The starting design is a 73-residue minibinder that lays two helices and their connecting loop against the lysozyme inhibitor LprI N-terminal domain-containing protein from Acinetobacter.

Target sequence: MISAQAAAIAQQGYSETYTRCINHAYGQTEVLQKCVDQELKQHKKRLKKSYRDYYKVSGQHQANVIQQYELWERRVQSQCYTAMDNQFGRLQQSRCILAQVIEQANYYGTRYIP

Starting design: QEFDSASEEEREEARQMVEFAFSFYGPHPVDDRYSFEERVRFLAENFKKDLSEEKGEAFSEILEEYLRQLEQQ

In silico complex, binder last:
């Protein structure tokens, strides 16, 4: 538990529902996959909203915001999509995407208008 | 008669799988029912089910080395 502090949930943005889901699954990859996919769905909604809100307040920088988002999508594609087609590969891919989506949503949500 | 041991590439893939199992649970608090080590072992053993005999042996060796290192913390 020391390496996985309670504050880690707040810092990384994972929900308590996700944490309970993966704890309940124990180590069953099929169940873990569902936990990750459910959490990913929720954070994709959050990213969409945070990106939209950030774009609206970017004024003269709106074109840069679009370009930055497209570059982010390409980085996710290159970092998370692998050739492995097994339980590990599927779970790894989904977990990689989830982490990237949470991080990006947090990025847009913490930027302020000057 | 293939080799009885995993190739260098297979060993690296096995290492990546072990490291993923540790990182999957690392940032999350676990409940009191199962330890961090028990969760990592079970997840890793499910990954092992998809592996050849040779790669699975390398995977198990790497897993036990990482768990041994954890015990020293």
């Amino acid at each position: 538990m020391i390496s996985a502090q309670a504050a880690a949930i707040a810092q990384q943005g994972y929900s308590e529902t996700y944490t309970r889901c993966i704890n309940h699954a124990y180590g069953q990859t099929e169940v873990l996959q569902k936990c990750v996919d459910q959490e990913l769905k929720q954070h994709k909604k959050r990213l969409k909203k945070s990106y939209r809100d950030y774009y609206k307040v970017s004024g003269q920088h709106q074109a840069n915001v679009i370009q930055q988002y497209e570059l982010w999508e390409r980085r996710v594609q290159s970092q998370c999509y692998t050739a492995m087609d097994n339980q590990f590969g599927r779970l790894q891919q989904s977990r990689c995407i989830l982490a990237q989506v949470i991080e990006q949503a947090n990025y847009y949500g913490t930027r302020y208008i000057p | 008669q293939e080799f009885d041991s995993a190739s260098e590439e297979e060993r690296e893939e096995a290492r990546q799988m072990v490291e993923f199992a540790f990182s999957f649970y690392g940032p999350h608090p676990v409940d009191d029912r199962y330890s961090f080590e028990e969760r990592v072992r079970f997840l890793a053993e499910n990954f092992k089910k998809d592996l050849s005999e040779e790669k699975g042996e390398a995977f198990s060796e790497i897993l036990e080395e990482y768990l041994r290192q954890l015990e020293q913390q």

Every structure and outcome here comes from computation, and no affinity has been measured.

On the binder's first helix, Met17, Phe20 and Phe24 cover a largely hydrophobic stretch of the target that includes Ile22, Leu32, Val36, Phe88 and Leu91. The binder's loop runs past the target's Tyr14, Tyr18 and Asn23. Its second helix adds packing from Phe42, Leu43 and Phe47, and hydrogen bonds from Arg39, Asn46 and Asp50. Each step makes one mutation in the working design, meaning the best so far, and is judged against it.

## Step 1: Leu43 to Ala

As I read the prediction, leucine 43 to alanine is a large loss for binding. Leucine on the binder's second helix packs against the target's Leu32. With alanine, the binder has no reliably predicted placement, so the new contacts cannot be read. A methyl group is probably too small to fill the space. Leu43 stays.

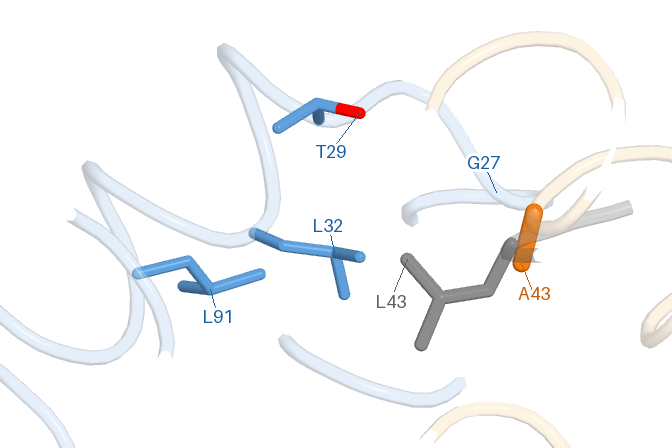
Leucine 43 to alanine near the target's Leu32 and Leu91, with the old side chain gray, the new one orange and target residues blue. In every panel, a dashed line is a polar contact in that particular model; only those that persist from model to model count as bonds in the text.

## Step 2: Arg39 to Asp

The model says arginine 39 to aspartate greatly weakens the interface. From the second helix, arginine lies against the target's Asn23 and hydrogen-bonds to its backbone, whereas aspartate only grazes that residue. The binder's Tyr25 and Pro29 also lose packing. Aspartate is short and cannot normally donate to a backbone carbonyl, which may explain the cost. Arg39 is retained.

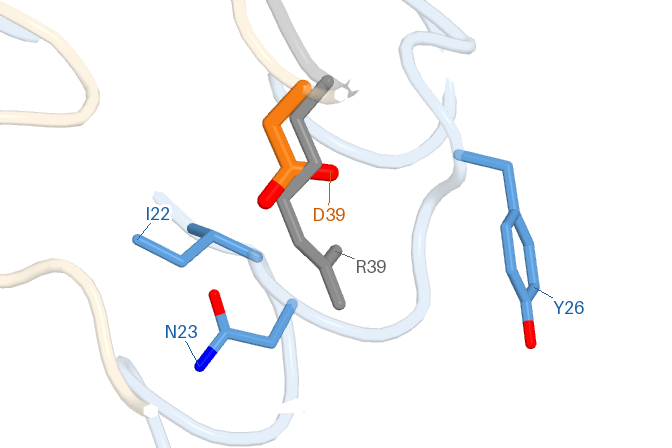
Arginine 39 to aspartate, with the target's Ile22, Asn23 and Tyr26.

## Step 3: Phe24 to Thr

With phenylalanine 24 to threonine, the modelled complex seems far more loosely bound. The ring reaches from the first helix to the target's Ile22, Leu32, Val36, Leu91 and Arg95. Threonine gives up that packing for a hydrogen bond to Arg95, and the binder's Ser23 gains one too. These bonds apparently cannot pay for uncovering a hydrophobic pocket, and the mutation is dropped.

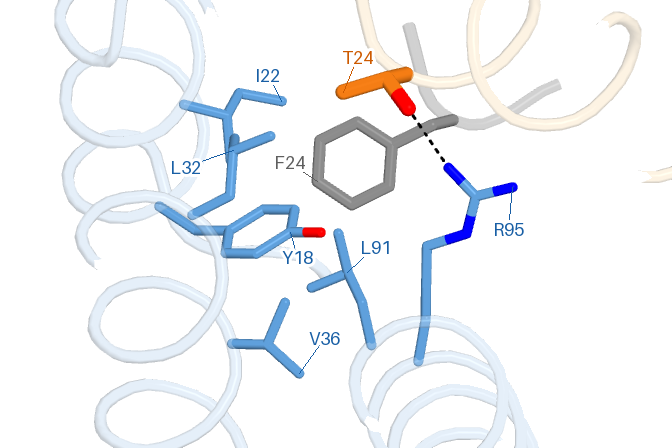
Phenylalanine 24 to threonine among the target's Ile22, Leu32, Val36, Leu91 and Arg95.

## Step 4: Gln16 to Met

From what the model says, glutamine 16 to methionine likely has little effect on binding. Both side chains merely brush the target's Phe88 from the first helix. A more hydrophobic residue seems to offer little where it has so little to bury against. The working design keeps Gln16.

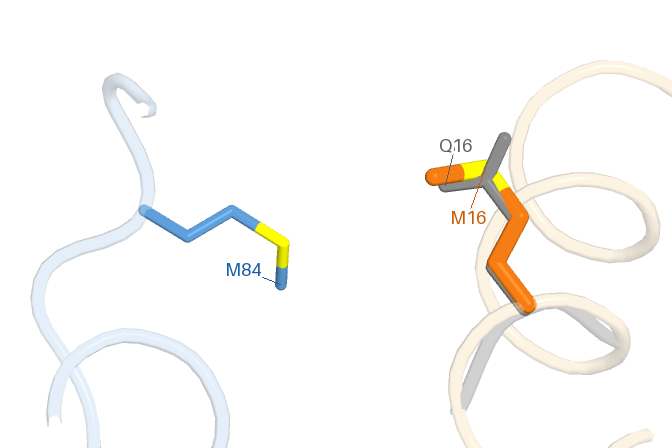
Glutamine 16 to methionine, with the target's Met84.

## Step 5: Pro27 to Glu

Once proline 27 to glutamate is in place, the binder is predicted to hold the target more tightly. Proline, at the end of the first helix, only skims the target's Ile9, Gln12 and Arg95. Glutamate forms a salt bridge with Arg95, and that charge pairing plausibly outweighs the packing lost between the binder's Tyr25 and the target's Ile22. Glu27 enters the working design.

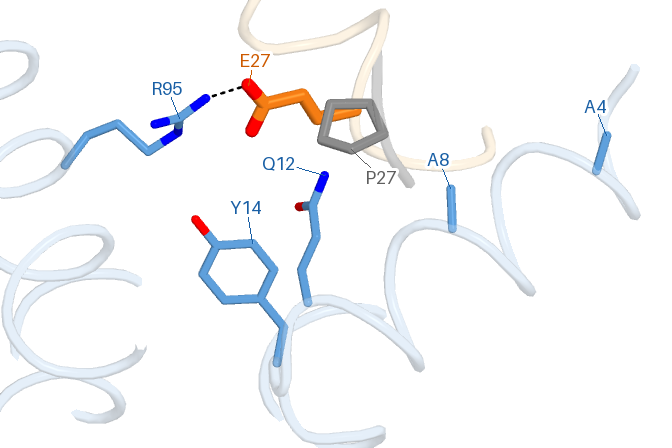
Proline 27 to glutamate, with the target's Gln12, Tyr14 and Arg95.

## Step 6: Tyr25 to Val

Introducing tyrosine 25 to valine is expected to lower binding. In the working design, this first-helix tyrosine hydrogen-bonds to the backbone of the target's Gly27. Valine, short and without a hydroxyl, makes no lasting contact with the target. The binder's Arg39 and Phe42 lose contacts as well, suggesting that the ring also supports the second helix. Tyr25 remains.

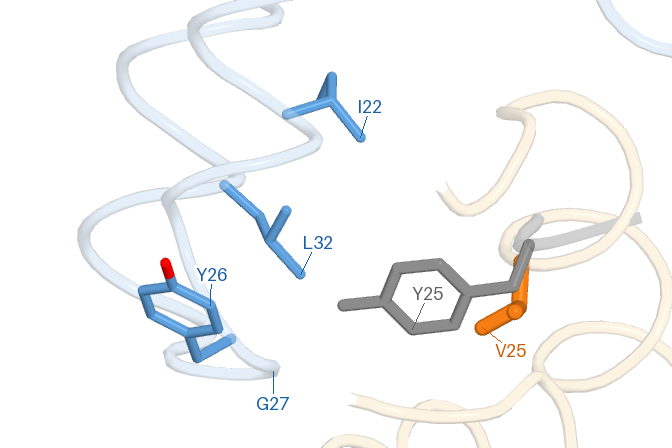
Tyrosine 25 to valine, with the target's Ile22, Tyr26, Gly27 and Leu32.

## Step 7: Phe24 to Leu

I read phenylalanine 24 to leucine as a large predicted loss for binding. Leucine still packs against the target's Ile22, Leu32 and Arg95, but no longer reaches Val36 or Leu91. The binder gains some contacts nearby, while its Phe42 and Asn46 lose others. Taken with threonine, this suggests that the pocket needs the ring's size and shape as well as its hydrophobicity. Phe24 stays.

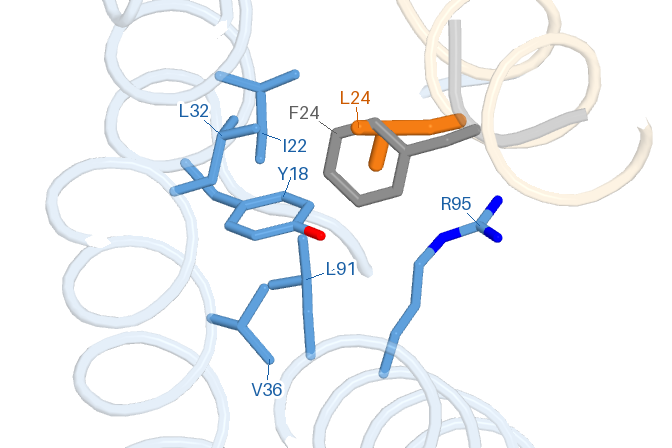
Phenylalanine 24 to leucine among the target's Ile22, Leu32, Val36, Leu91 and Arg95.

## Step 8: Leu43 to Lys

According to the model, leucine 43 to lysine weakens the interface severely. The packing against the target's Leu32 disappears, and the binder takes a different pose, in which lysine forms a salt bridge with the target's Glu73. The original hydrophobic site probably cannot accommodate a charge, so the new bridge is best read as a sign of displacement. The mutation is set aside.

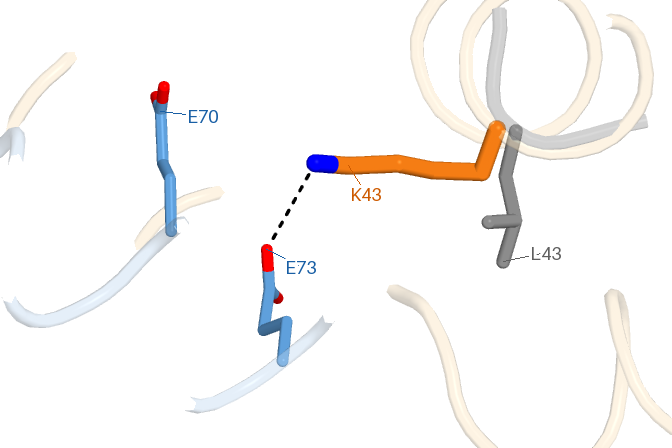
Leucine 43 to lysine near the target's Glu70 and Glu73, with the old binder laid onto the new pose.

## Step 9: His28 to Asn

With histidine 28 to asparagine, the predicted complex seems about as tightly bound. Histidine, in the binder's loop, packs against the target's Tyr14 and Tyr18, and asparagine keeps only Tyr14. Elsewhere, the binder's Asp50 gains a hydrogen bond to the target's Gln87. The histidine ring appears to be dispensable, but with no clear gain the working design is unchanged.

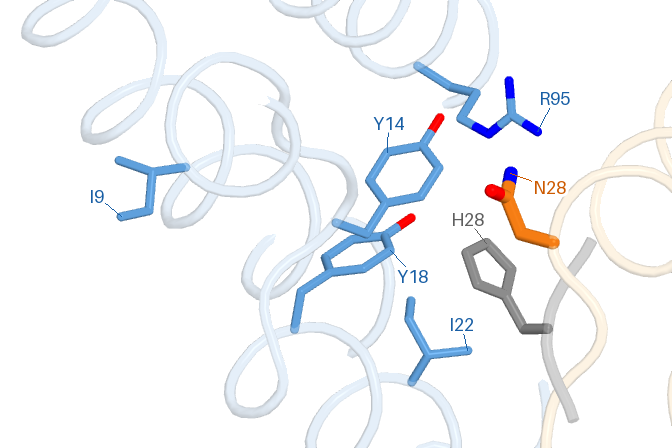
Histidine 28 to asparagine, with the target's Tyr14, Tyr18 and Ile22.

## Step 10: Asp50 to Asn

Going by the model, aspartate 50 to asparagine likely diminishes binding a great deal. Aspartate, on the second helix, rests against the target's Asn86 and hydrogen-bonds to the backbone of Gln87. Asparagine still bonds to Gln87 but loses both of those contacts. Gln87 lies at the start of a target helix, where exposed backbone NH groups tend to favor a negative charge, so a neutral amide may be a poor substitute. Asp50 is kept.

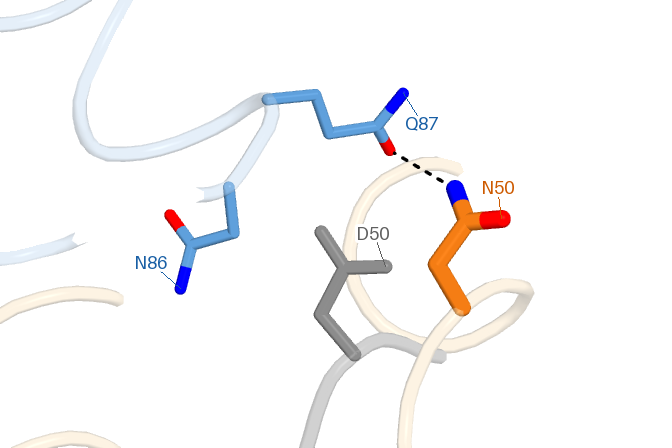
Aspartate 50 to asparagine, with the target's Asn86 and Gln87.

## Step 11: Leu43 to Ser

Once leucine 43 to serine is made, the binder is predicted to hold the target much more loosely. Serine makes only glancing contact with the target's Gly27 and Leu32, and the binder's Arg39 and Phe42 lose contacts along the same helix. Alanine, lysine and serine together suggest that this position needs both bulk and nonpolar character. Leu43 remains.

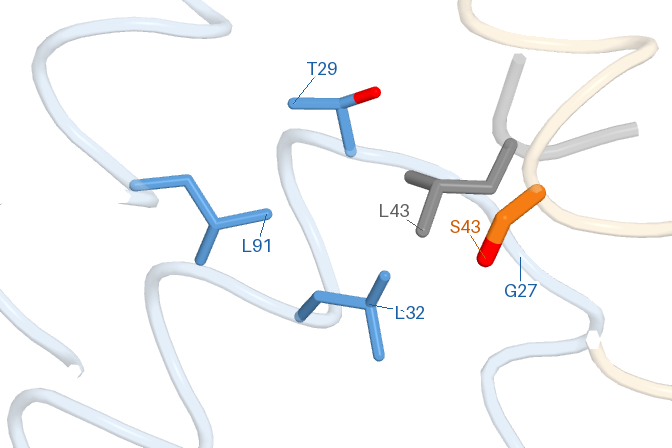
Leucine 43 to serine, with the target's Gly27, Thr29, Leu32 and Leu91.

## Step 12: Phe47 to Val

Introducing phenylalanine 47 to valine is expected to lower binding sharply. From the second helix, the ring packs against the target's Gln87, Phe88 and Leu91, of which valine reaches only Phe88. The binder's Phe42 also loses contact with the target's Gly27 and Gln28. Valine probably leaves a gap, and its branched side chain is less comfortable in a helix. The mutation is dropped.

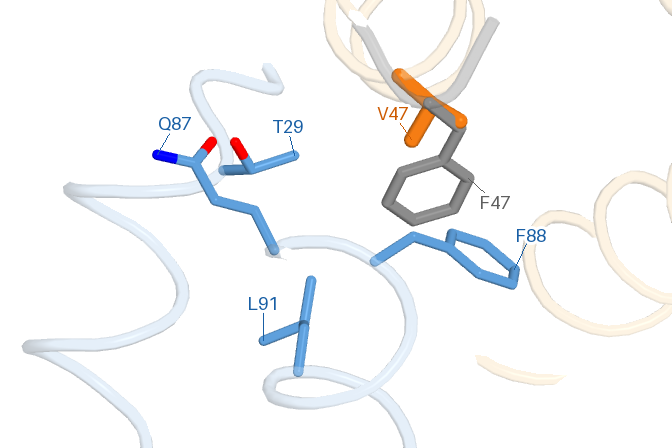
Phenylalanine 47 to valine, with the target's Gln87, Phe88 and Leu91.

## Step 13: His28 to Val

The way I see the prediction, histidine 28 to valine is a gain for binding. Valine trades histidine's packing against the target's Tyr14 and Tyr18 for packing against Thr19 and Ile22. The binder's Glu27 now hydrogen-bonds to the target's Tyr14, its Tyr25 regains Ile22, and its Arg39 adds a bond to Asn23.

Since asparagine made little difference, simply removing histidine is unlikely to explain this. A compact nonpolar side chain may fit Ile22 better and let its neighbors settle. Val28 joins Glu27 in the working design.

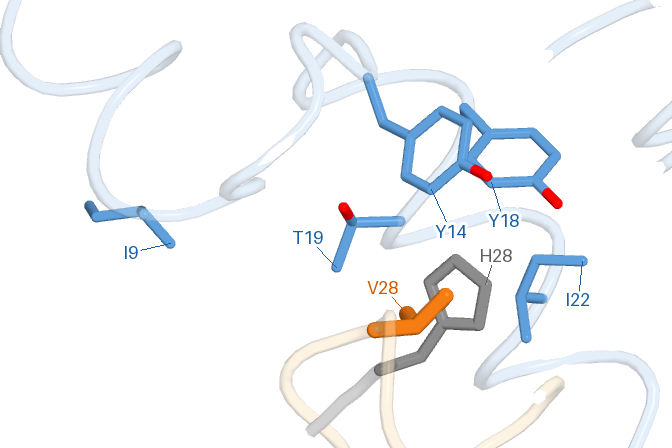
Histidine 28 to valine, with the target's Tyr14, Tyr18, Thr19 and Ile22.

## Step 14: Val30 to Pro

The model says valine 30 to proline weakens the interface. Either residue in this loop position scarcely meets the target's Asn23, so direct contacts do not explain the result. However, the binder's Asp31 and Arg39 lose hydrogen bonds to Asn23, despite new packing from its Pro29 and Phe47. Proline's rigid backbone may reshape the loop unfavorably. Val30 stays.

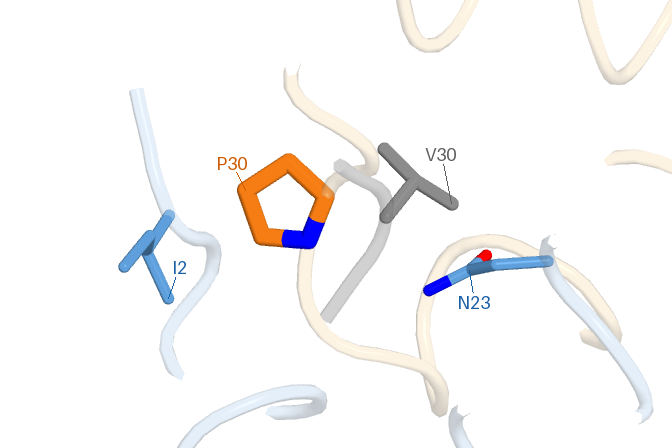
Valine 30 to proline, with the target's Ile2 and Asn23.

## Step 15: Asp50 to Gln

With aspartate 50 to glutamine, the modelled complex seems far more loosely bound. Glutamine packs against the target's Gln87 and hydrogen-bonds to it, but gives up the bond to its backbone and the contact with Asn86. The binder's Asp31 and Arg39 also lose bonds to the target's Asn23. Both amides tried here miss that backbone, which points to the carboxylate as the feature that matters. Asp50 is retained.

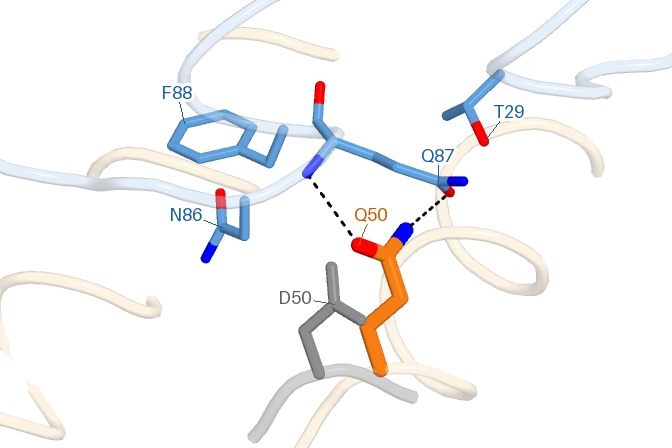
Aspartate 50 to glutamine, with the target's Asn86, Gln87 and Phe88.

## Step 16: Met17 to Asn

From what the model says, methionine 17 to asparagine likely diminishes binding greatly. Asparagine, on the first helix, still packs against the target's Phe88 and adds a hydrogen bond to Gln92, so the local contacts alone do not account for this. Methionine probably covers an aromatic ring better and is more favorable in a helix. Farther off, the binder's Val28, Asp31 and Arg39 lose contacts. Met17 remains.

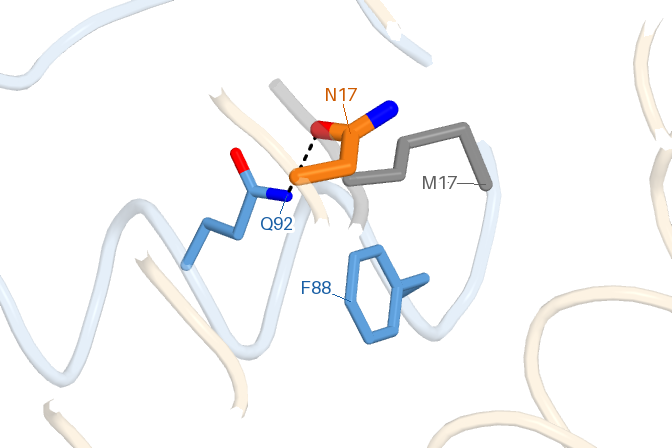
Methionine 17 to asparagine, with the target's Phe88 and Gln92.

## Step 17: Asn46 to His

Once asparagine 46 to histidine is in place, the binder is predicted to hold the target more loosely. Asparagine, on the second helix, hydrogen-bonds to the backbone of the target's Gly27, and its own backbone bonds to Gln87. Histidine loses these bonds and packs against Gly27 and Gln28 instead. The larger ring seems unable to reproduce the amide's geometry, and Asn46 is kept.

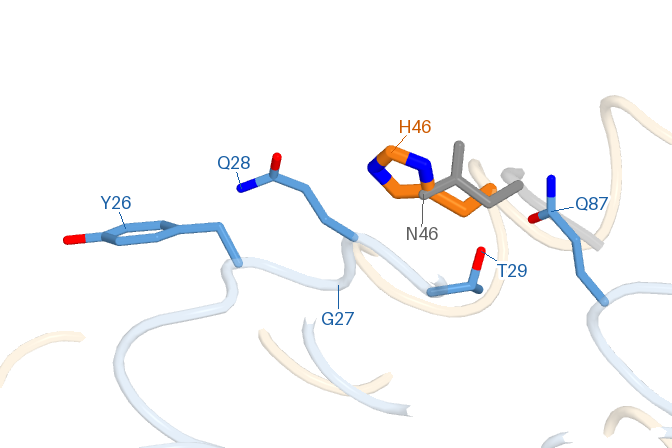
Asparagine 46 to histidine, with the target's Gly27, Gln28 and Gln87.

## The final design and what the target wants

The best design carries proline 27 to glutamate and histidine 28 to valine. It is predicted to bind better than the starting design, with a confidently modelled interface.

Final design: QEFDSASEEEREEARQMVEFAFSFYGEVPVDDRYSFEERVRFLAENFKKDLSEEKGEAFSEILEEYLRQLEQQ

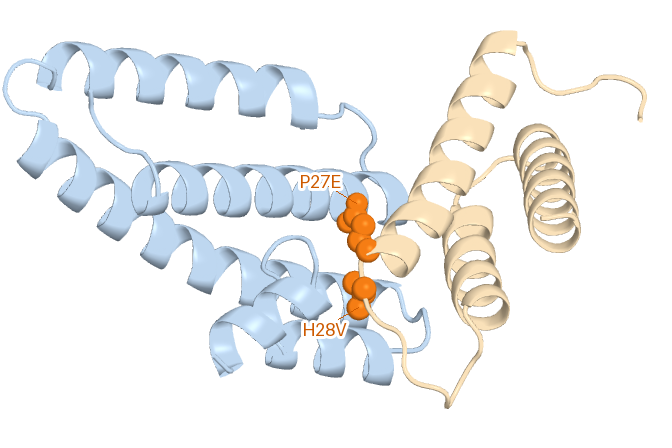
The whole final complex, with the target pale blue, the binder pale orange and the side chains that differ from the start as orange spheres.

The predictions favor large nonpolar side chains over the target's hydrophobic face: Phe24 in the pocket formed by Ile22, Leu32, Val36 and Leu91, Leu43 against Leu32, Phe47 against Phe88 and Leu91, and Met17 on Phe88. The binder's Phe20 and Phe42 also pack against the target, though neither is tested.

Around that core, they favor specific polar partners. The binder's Asp50 offers a carboxylate to the backbone of the target's Gln87, Asn46 offers an amide to the backbone of Gly27, and Arg39 reaches Asn23. Tyrosine is preferred to valine at binder position 25. The predicted gains come where the first helix meets the loop, from an acidic residue at 27 facing the target's Arg95 and a compact hydrophobic residue at 28 against its Thr19 and Ile22.

The predictions argue against shrinking the core side chains or making them polar, even when a new hydrogen bond or salt bridge appears. They also disfavor a neutral amide at binder position 50, aspartate at 39, histidine at 46 and proline at 30.